How does a binder grip a surface where greasy side chains lie among charged ones? The target, a FlgD/Vpr Ig-like domain-containing protein from a candidate division KSB1 bacterium, presents strands bearing aromatic, aliphatic and charged groups beside a loop with two leucines. Covering nonpolar surface generally pays, but polar groups that lose their water need new partners.

The target sequence: MRYQISEQGIVSLKIYNLLGQEVKLLLEKKQAPGVYSLKWNGMNNLGLSVPSGVYFLSIEVKNDKGVVFSQIKKMTLLR

The starting binder, a nanobody: QVQLAESGGGLVQAGGSLRLSCAASGRISRFMVMGWFRQAPGKERDFVAGIFVDFNYIYYADSVKGRFTITRDNYKNTLYLQMDSLKPEDTAVYYCKGVIRDRRTGEVYEVWGQGTLVTVSS

Folding the sequences together gives this model.
């Protein structure tokens, strides 16, 4: 999974299922502007495998003023 | 803050059709996900149909696929569920659900309507 950050801040990457429920918090840390890559191994927050199908990656950047960037990307998990 | 109100339920004969409406008090574009759930007497609330709003990605439970169609009207801020070829097994209270991610705080929360009853007689 590839994502781009235009402003420095706390970056949160979360996976949601089709019901809008959080499946996984992939990353939550400060990142500078740039292009980044991250892999999701198809595991939820409890370390259990999730079914094959469509999932959504939420990308959020937050600074002292609040959320300054928000994007959602569709992804497909094949097992 | 944002509220959902369902309407359009009622009594219909098997094989008939109904169209449910879910009016949002704000813009539909604020929702990450919207969808329909139903609860038959004595049973858990089950998923029926949903949409990831920004992608217009629509998905259905297997039990309704080919019979139900989700649509939306962004001008009226309303989500619809067209229900065709209704069966007695479709009898339930139908709920509209939305999932919002607050653009200022990043908080994710659910909004539910109060439900609308659909009764399908044989």
């Amino acid at each position: 999974m590839r994502y781009q950050i235009s402003e420095q801040g706390i970056v949160s990457l979360k996976i949601y299922n089709l019901l809008g429920q959080e499946v996984k918090l992939l990353l939550e840390k400060k990142q500078a502007p740039g292009v980044y890559s991250l892999k999701w191994n198809g595991m939820n927050n409890l370390g259990l495998s999730v079914p094959s199908g469509v999932y959504f990656l939420s990308i959020e950047v937050k600074n002292d003023k609040g959320v300054v960037f928000s994007q959602i990307k569709k992804m497909t998990l094949l097992r | 803050q944002v509220q959902l109100a369902e309407s359009g339920g009622g009594l219909v004969q098997a094989g008939g059709s109904l169209r449910l409406s879910c009016a949002a008090s704000g813009r539909i574009s604020r929702f990450m996900v919207m969808g329909w759930f139903r609860q038959a007497p004595g049973k858990e609330r089950d998923f029926v149909a949903g949409i990831f709003v920004d992608f217009n990605y629509i998905y259905y439970a297997d039990s309704v696929k080919g019979r139900f169609t989700i649509t939306r009207d962004n001008y009226k801020n309303t989500l619809y569920l067209q229900m065709d070829s209704l069966k007695p097994e479709d009898t339930a209270v139908y709920y509209c659900k939305g999932v919002i991610r607050d653009r200022r705080t990043g908080e994710v929360y659910e909004v539910w309507g109060q439900g609308t009853l659909v009764t399908v007689s044989s």

Numbering runs sequentially along each chain and follows no antibody scheme. All structures and binding outcomes here are computed predictions rather than measurements. Each trial is compared with the current lead, initially the starting design.

Trial 1 makes V108->R in CDR3, where the valine grazes target Y16. The calculation disfavors the substitution. The variant cannot be placed reliably, so no contacts explain the result.

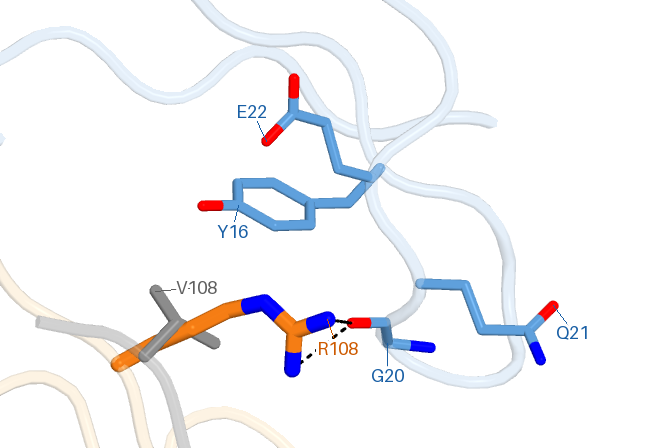
V108->R near target Y16, G20, Q21 and E22, with the old side chain gray, the new one orange and target residues blue. Each close-up shows one of several predicted models, with close polar atoms joined by dashes; a bond that most other predictions lack is treated as absent in the text.

Trial 2 makes D54->E in CDR2, where the aspartate has no lasting target contact. This is predicted to stabilize the complex and gives a new lead. The glutamate just reaches target I72, and binder F52 shifts from target L18 to I72, while binder F37 leaves target L19. The extra methylene may help the loop settle against the strands.

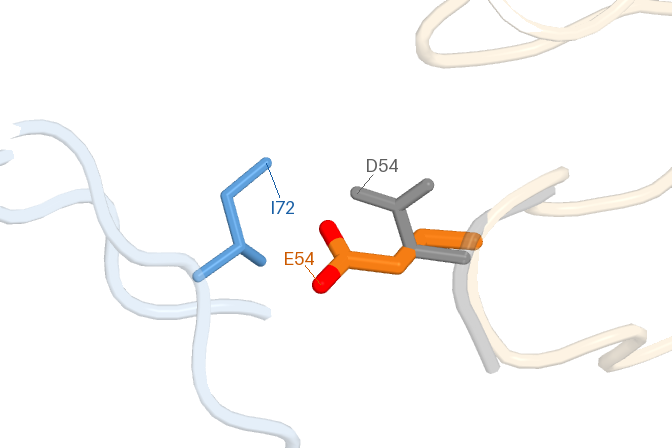
D54->E beside target I72.

Trial 3 pairs K97->L with T105->M in CDR3. The lysine hydrogen-bonds to the backbone of target L19, and the threonine's backbone to target K62. Predicted binding is far weaker, and no reliable pose emerges. Leucine cannot replace the lysine's hydrogen bond, a plausible cause, though either substitution could be responsible.

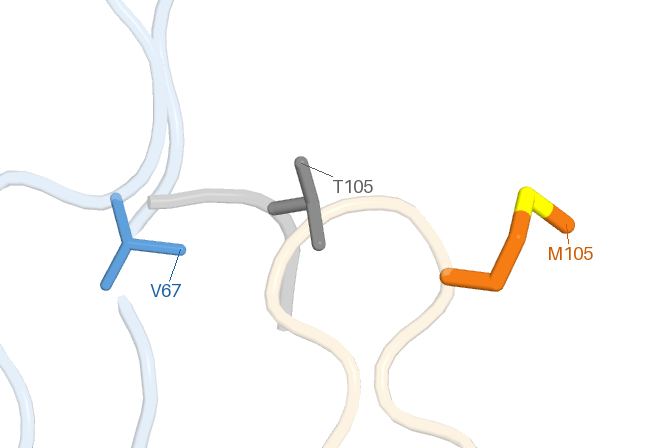
T105->M, laid onto the earlier design's pose, near target V67.

Trial 4 combines T105->S with V108->R, replacing the threonine bonded to target K62 and the valine grazing target Y16. The pair is predicted to destabilize the complex. The serine holds no steady contact. The arginine lies against target Y16 and hydrogen-bonds to it, but also approaches target K14. Charge repulsion and the lost backbone bond may outweigh the gain.

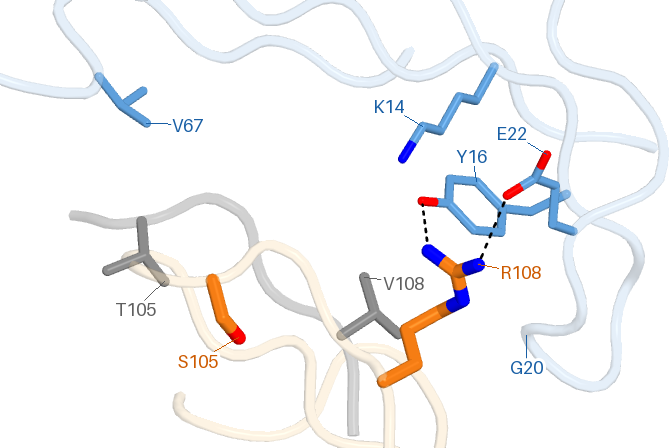
V108->R and T105->S with target K14, Y16, G20, E22 and V67.

Trial 5 makes F52->L and Y59->V in CDR2. The phenylalanine rests on target F56 and I72, while the tyrosine covers target L18 and bonds to its backbone. The variant is predicted to bind more weakly. The leucine contacts target L18, F56 and K74, and the valine meets L18 without a hydrogen bond. Two smaller side chains may fill this region less well.

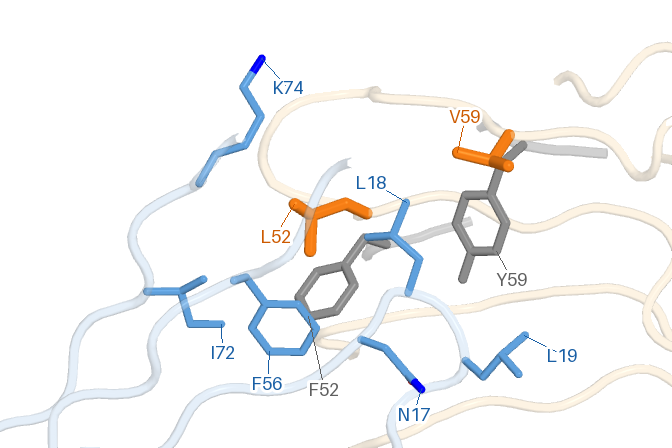
F52->L and Y59->V among target L18, F56, I72 and K74.

Trial 6 tests Y59->I with R103->M. The tyrosine holds target L18, and the CDR3 arginine brushes target V67. The calculation strongly disfavors the pair. With no dependable pose, the cause remains unresolved.

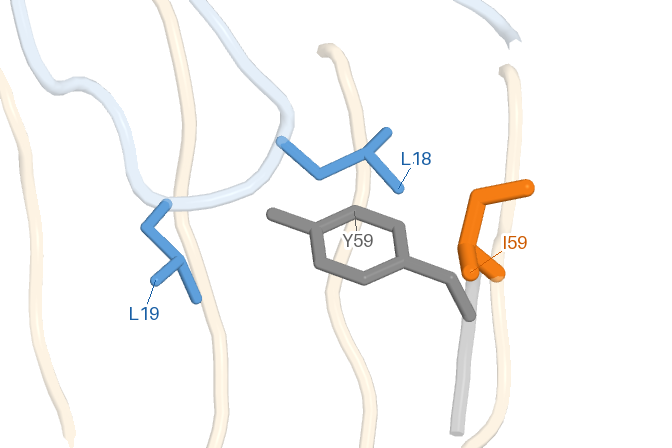
Y59->I beside target L18 and L19.

Trial 7 makes F52->W and Y59->S, again replacing the ring on target F56 and I72 and the ring on target L18. Tighter binding is predicted, and both join E54 in the current lead. The tryptophan spans target Y16, L18, F56 and I72 and hydrogen-bonds to the backbone of target N17 and L18, while the serine only skims L18. An indole offers both a broad face and an NH donor, so it may take over the tyrosine's job, although neither substitution is tested alone.

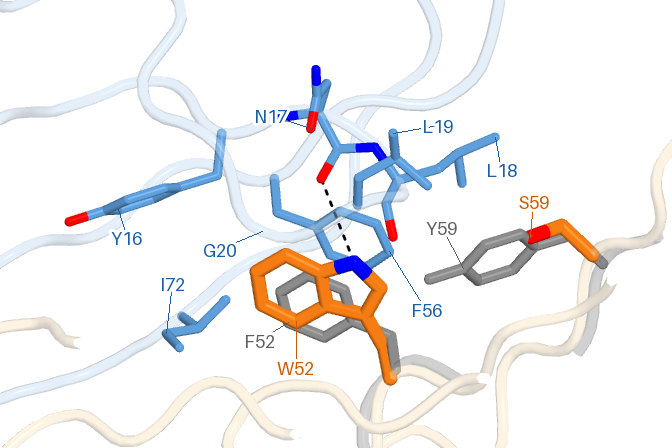
F52->W and Y59->S with target Y16, N17, L18, F56 and I72.

Trial 8 introduces R104->I and G106->I in CDR3. The arginine pairs backbone to backbone with target V67, and the glycine lightly touches target E60 and V67. The calculation disfavors this variant. Binder I106 now presses on both residues, but I104 loses the backbone bond. Two branched side chains may distort the loop more than the added packing repays.

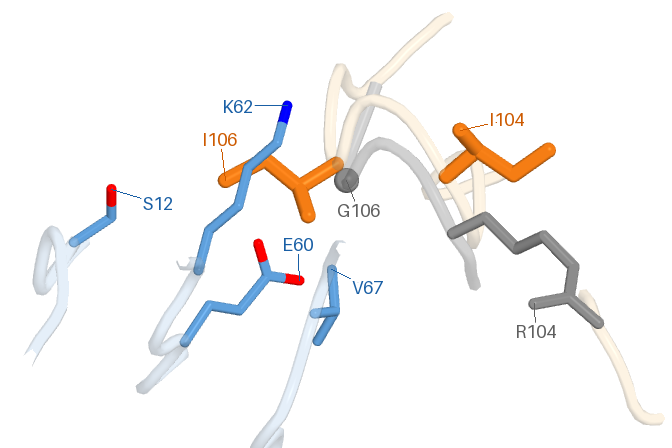
G106->I and R104->I near target S12, E60, K62 and V67.

Trial 9 makes R101->T, removing a CDR3 arginine that hydrogen-bonds to target S58 and lies on target I72. This is predicted to destabilize the complex. The threonine only grazes target E60, and is probably too short to serve a patch that nothing else in this variant takes over.

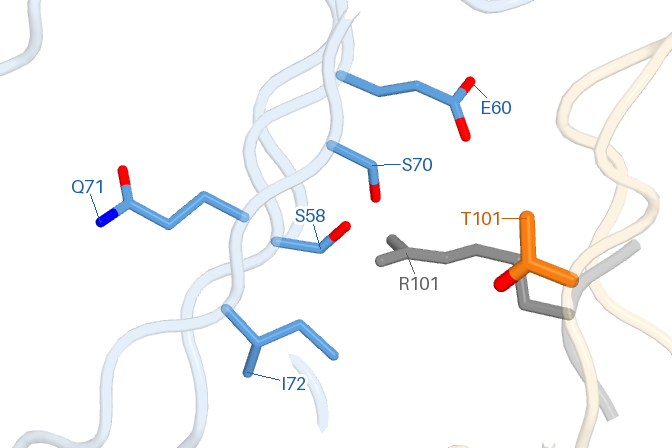
R101->T facing target S58, E60, S70, Q71 and I72.

Trial 10 reverses two charges with E54->K and R104->D. The glutamate skims target I72, and the arginine's backbone bonds to target V67. Predicted binding weakens. The lysine finds no steady partner, and the aspartate merely brushes target G66 and V67. The lost contacts may explain this, but the two effects cannot be separated.

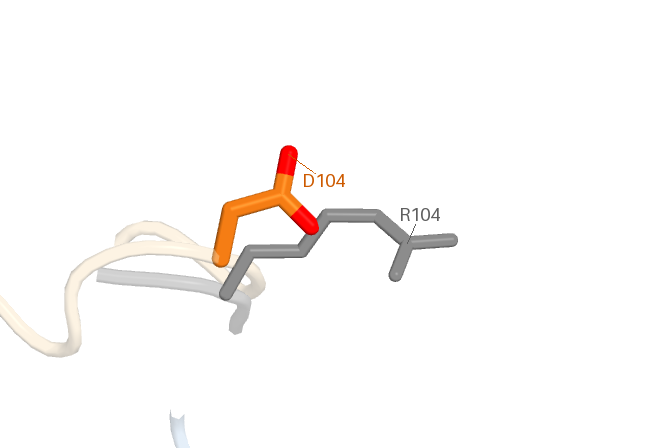
R104->D, with no target residue close enough to draw.

Trial 11 joins W52->Y to R101->Q. The tryptophan bridges the target's leucine loop and strands, and the arginine contacts target S58 and I72. The pair is predicted to destabilize the complex greatly, leaving no trustworthy pose. Shrinking both side chains presumably loosens two anchors at once.

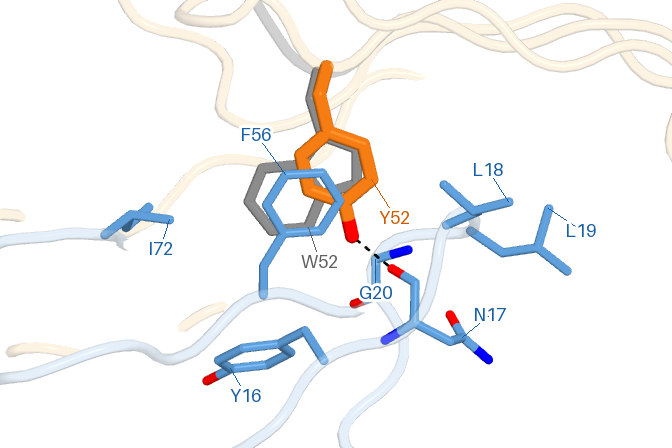
W52->Y among target Y16, N17, L18, F56 and I72.

Trial 12 makes S59->N and R101->A, where the serine skims target L18 and the arginine holds target S58 and I72. The variant is disfavored by the calculation. The asparagine sits more fully on L18, but the alanine keeps no steady contact. As in trial 9, the unreplaced arginine contacts are the likely cost.

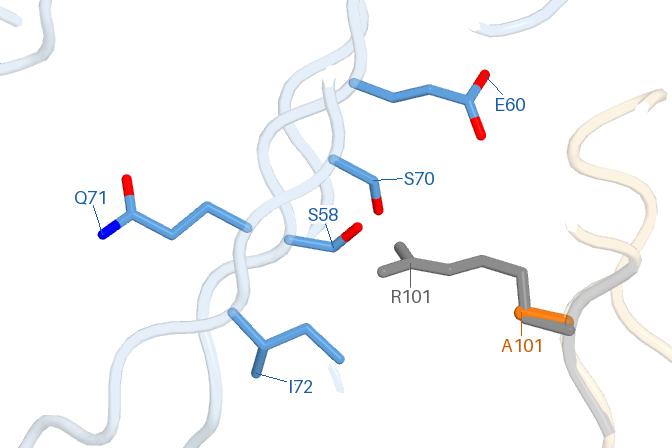
R101->A facing target S58, E60, S70, Q71 and I72.

Trial 13 pairs S59->N, beside target L18, with R104->K, at the backbone link to target V67. Predicted binding is essentially unchanged, so the current lead stays. The asparagine again rests on L18, and the lysine preserves the backbone bond. This tolerance points to the alanine as the problem in trial 12.

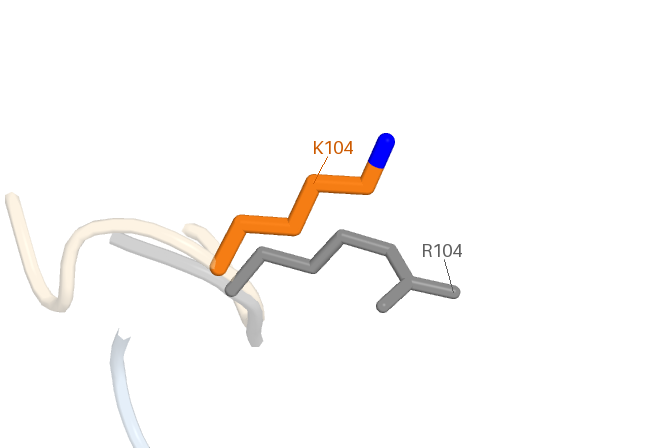
R104->K, with no target residue near enough to show.

Trial 14 makes F55->L in CDR2 and V99->K in CDR3. The phenylalanine covers target F56, I72 and K73, and the valine grazes target L19 and G20. The calculation favors the pair, which enters the current lead. The leucine keeps the ring's partners and adds target K74, while the lysine hydrogen-bonds to the backbone of target G20. Binder E54 also gains a bond to the backbone of target I72. Better fit, new hydrogen bonds or both could account for the gain.

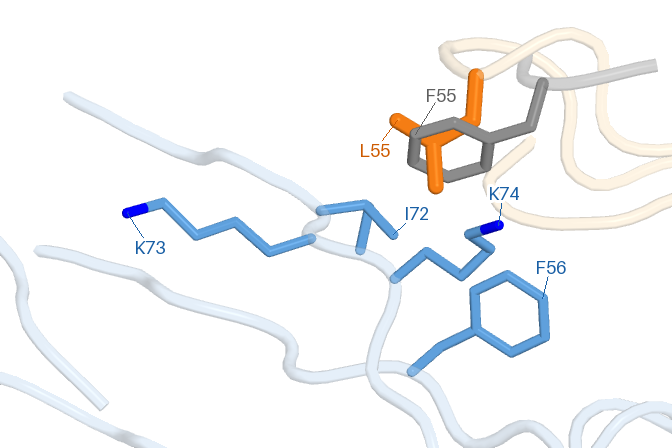
F55->L against target F56, I72, K73 and K74.

Trial 15 tests L55->M, changing the leucine on target F56, I72, K73 and K74. Much weaker binding is predicted. The methionine misses K73, and binder E54 loses its bond to target I72. A flexible chain may fit less snugly than leucine or phenylalanine, but these modest changes hardly explain so large a drop.

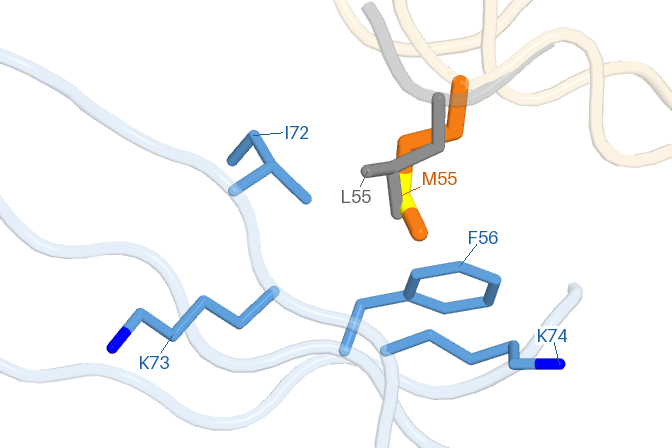
L55->M against target F56, I72, K73 and K74.

Trial 16 makes Y57->I in CDR2, where the tyrosine lies across target L18, V54, F56 and K74. The substitution is heavily disfavored by the calculation. Isoleucine retains only F56 and K74, and binder E54 again loses its hydrogen bond. The ring's reach appears necessary to cover the whole patch.

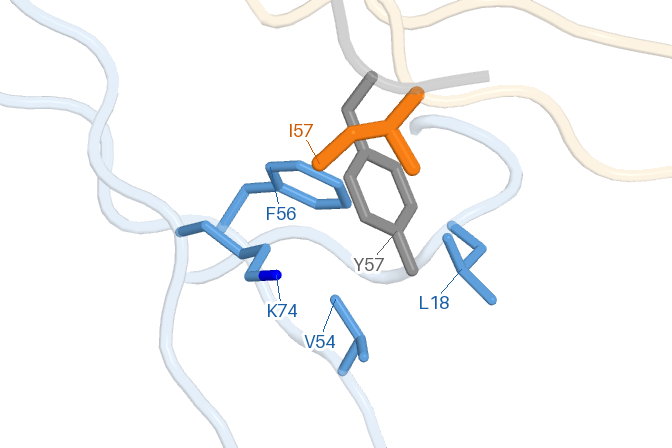
Y57->I with target L18, V54, F56 and K74.

Trial 17 combines Y57->Q with R101->Q. The tyrosine covers that same patch, and the arginine now bonds to target S58, touches target V67 and forms a salt bridge with target E60. The variant is predicted to bind far more weakly. Binder Q57 hydrogen-bonds to target K74, and binder Q101 to target E60 and S70. These bonds apparently cannot repay the lost salt bridge and the lost packing on target L18 and V54.

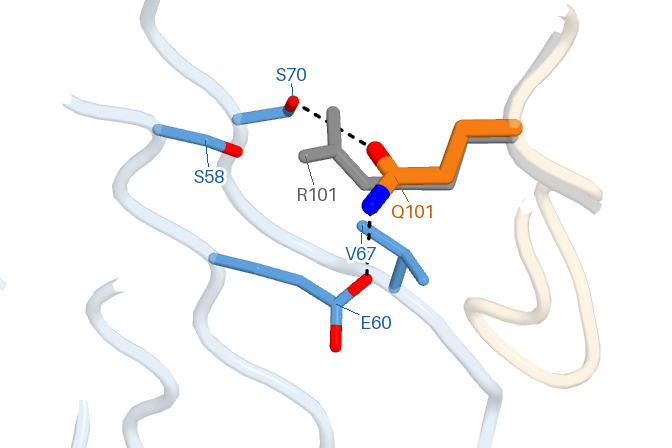
R101->Q near target S58, E60, V67 and S70.

Trial 18 makes R101->T and V108->R, replacing the arginine on target S58 and E60 and the valine grazing target Y16. Together they are predicted to stabilize the complex, and both are kept. Binder R108 lies on target Y16, hydrogen-bonds to Y16 and S58, and takes over the salt bridge with E60, which binder T101 only brushes. Each substitution alone is disfavored in an earlier lead. The likely explanation is that the short threonine vacates a site that the new arginine then fills, though intervening substitutions may also contribute.

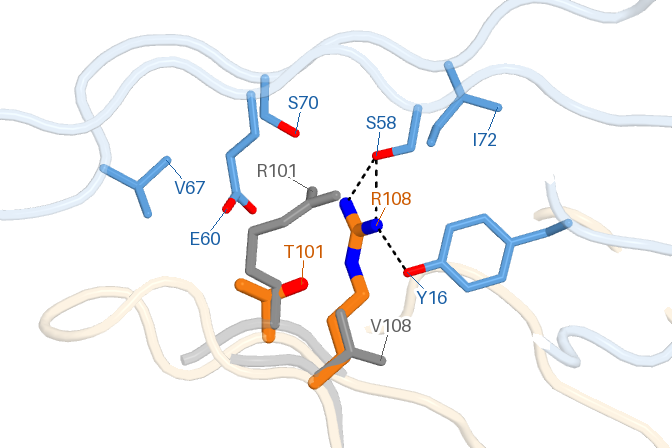
V108->R and R101->T with target Y16, S58, E60, V67, S70 and I72.

This variant is the best design overall and is predicted to bind far more tightly than the start, with a confidently modelled interface. It carries F52->W, D54->E, F55->L, Y59->S, V99->K, R101->T and V108->R.

Its sequence: QVQLAESGGGLVQAGGSLRLSCAASGRISRFMVMGWFRQAPGKERDFVAGIWVELNYISYADSVKGRFTITRDNYKNTLYLQMDSLKPEDTAVYYCKGKITDRRTGERYEVWGQGTLVTVSS

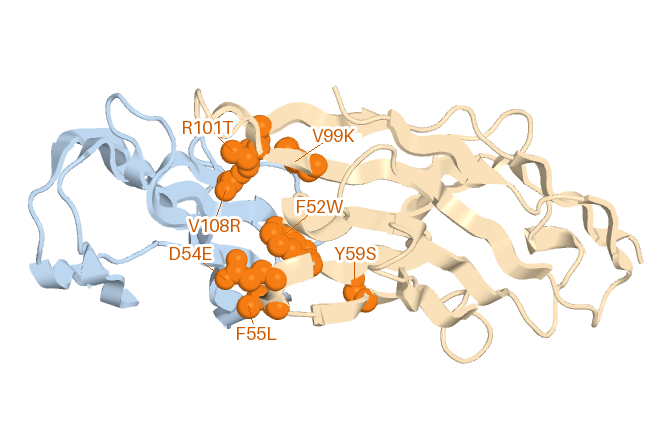
The final complex, with the target pale blue, the binder pale orange and side chains that differ from the start as orange spheres.

The predictions favor a binder that covers the target's nonpolar patch around L18, F56 and I72 with CDR2. That means a broad, hydrogen-bonding tryptophan at 52, accompanied by a small polar residue at 59, with leucine at 55, tyrosine at 57 and glutamate at 54 along the edge. Binder M32 and F47 extend the cover over target Y16 and L19.

Around this core, the favored design satisfies polar groups. Binder lysines 97 and 99 bond to the backbone of target L19 and G20, and the CDR3 backbone bonds to target V67 and K62. One arginine should reach target S58 and E60, preferably from binder position 108 with a short residue at 101. The calculations argue against leaving that polar patch without an arginine, adding one at 108 while 101 still holds its own, disrupting the CDR3 backbone bonds, placing methionine at 55, or giving up the aromatic ring at 57.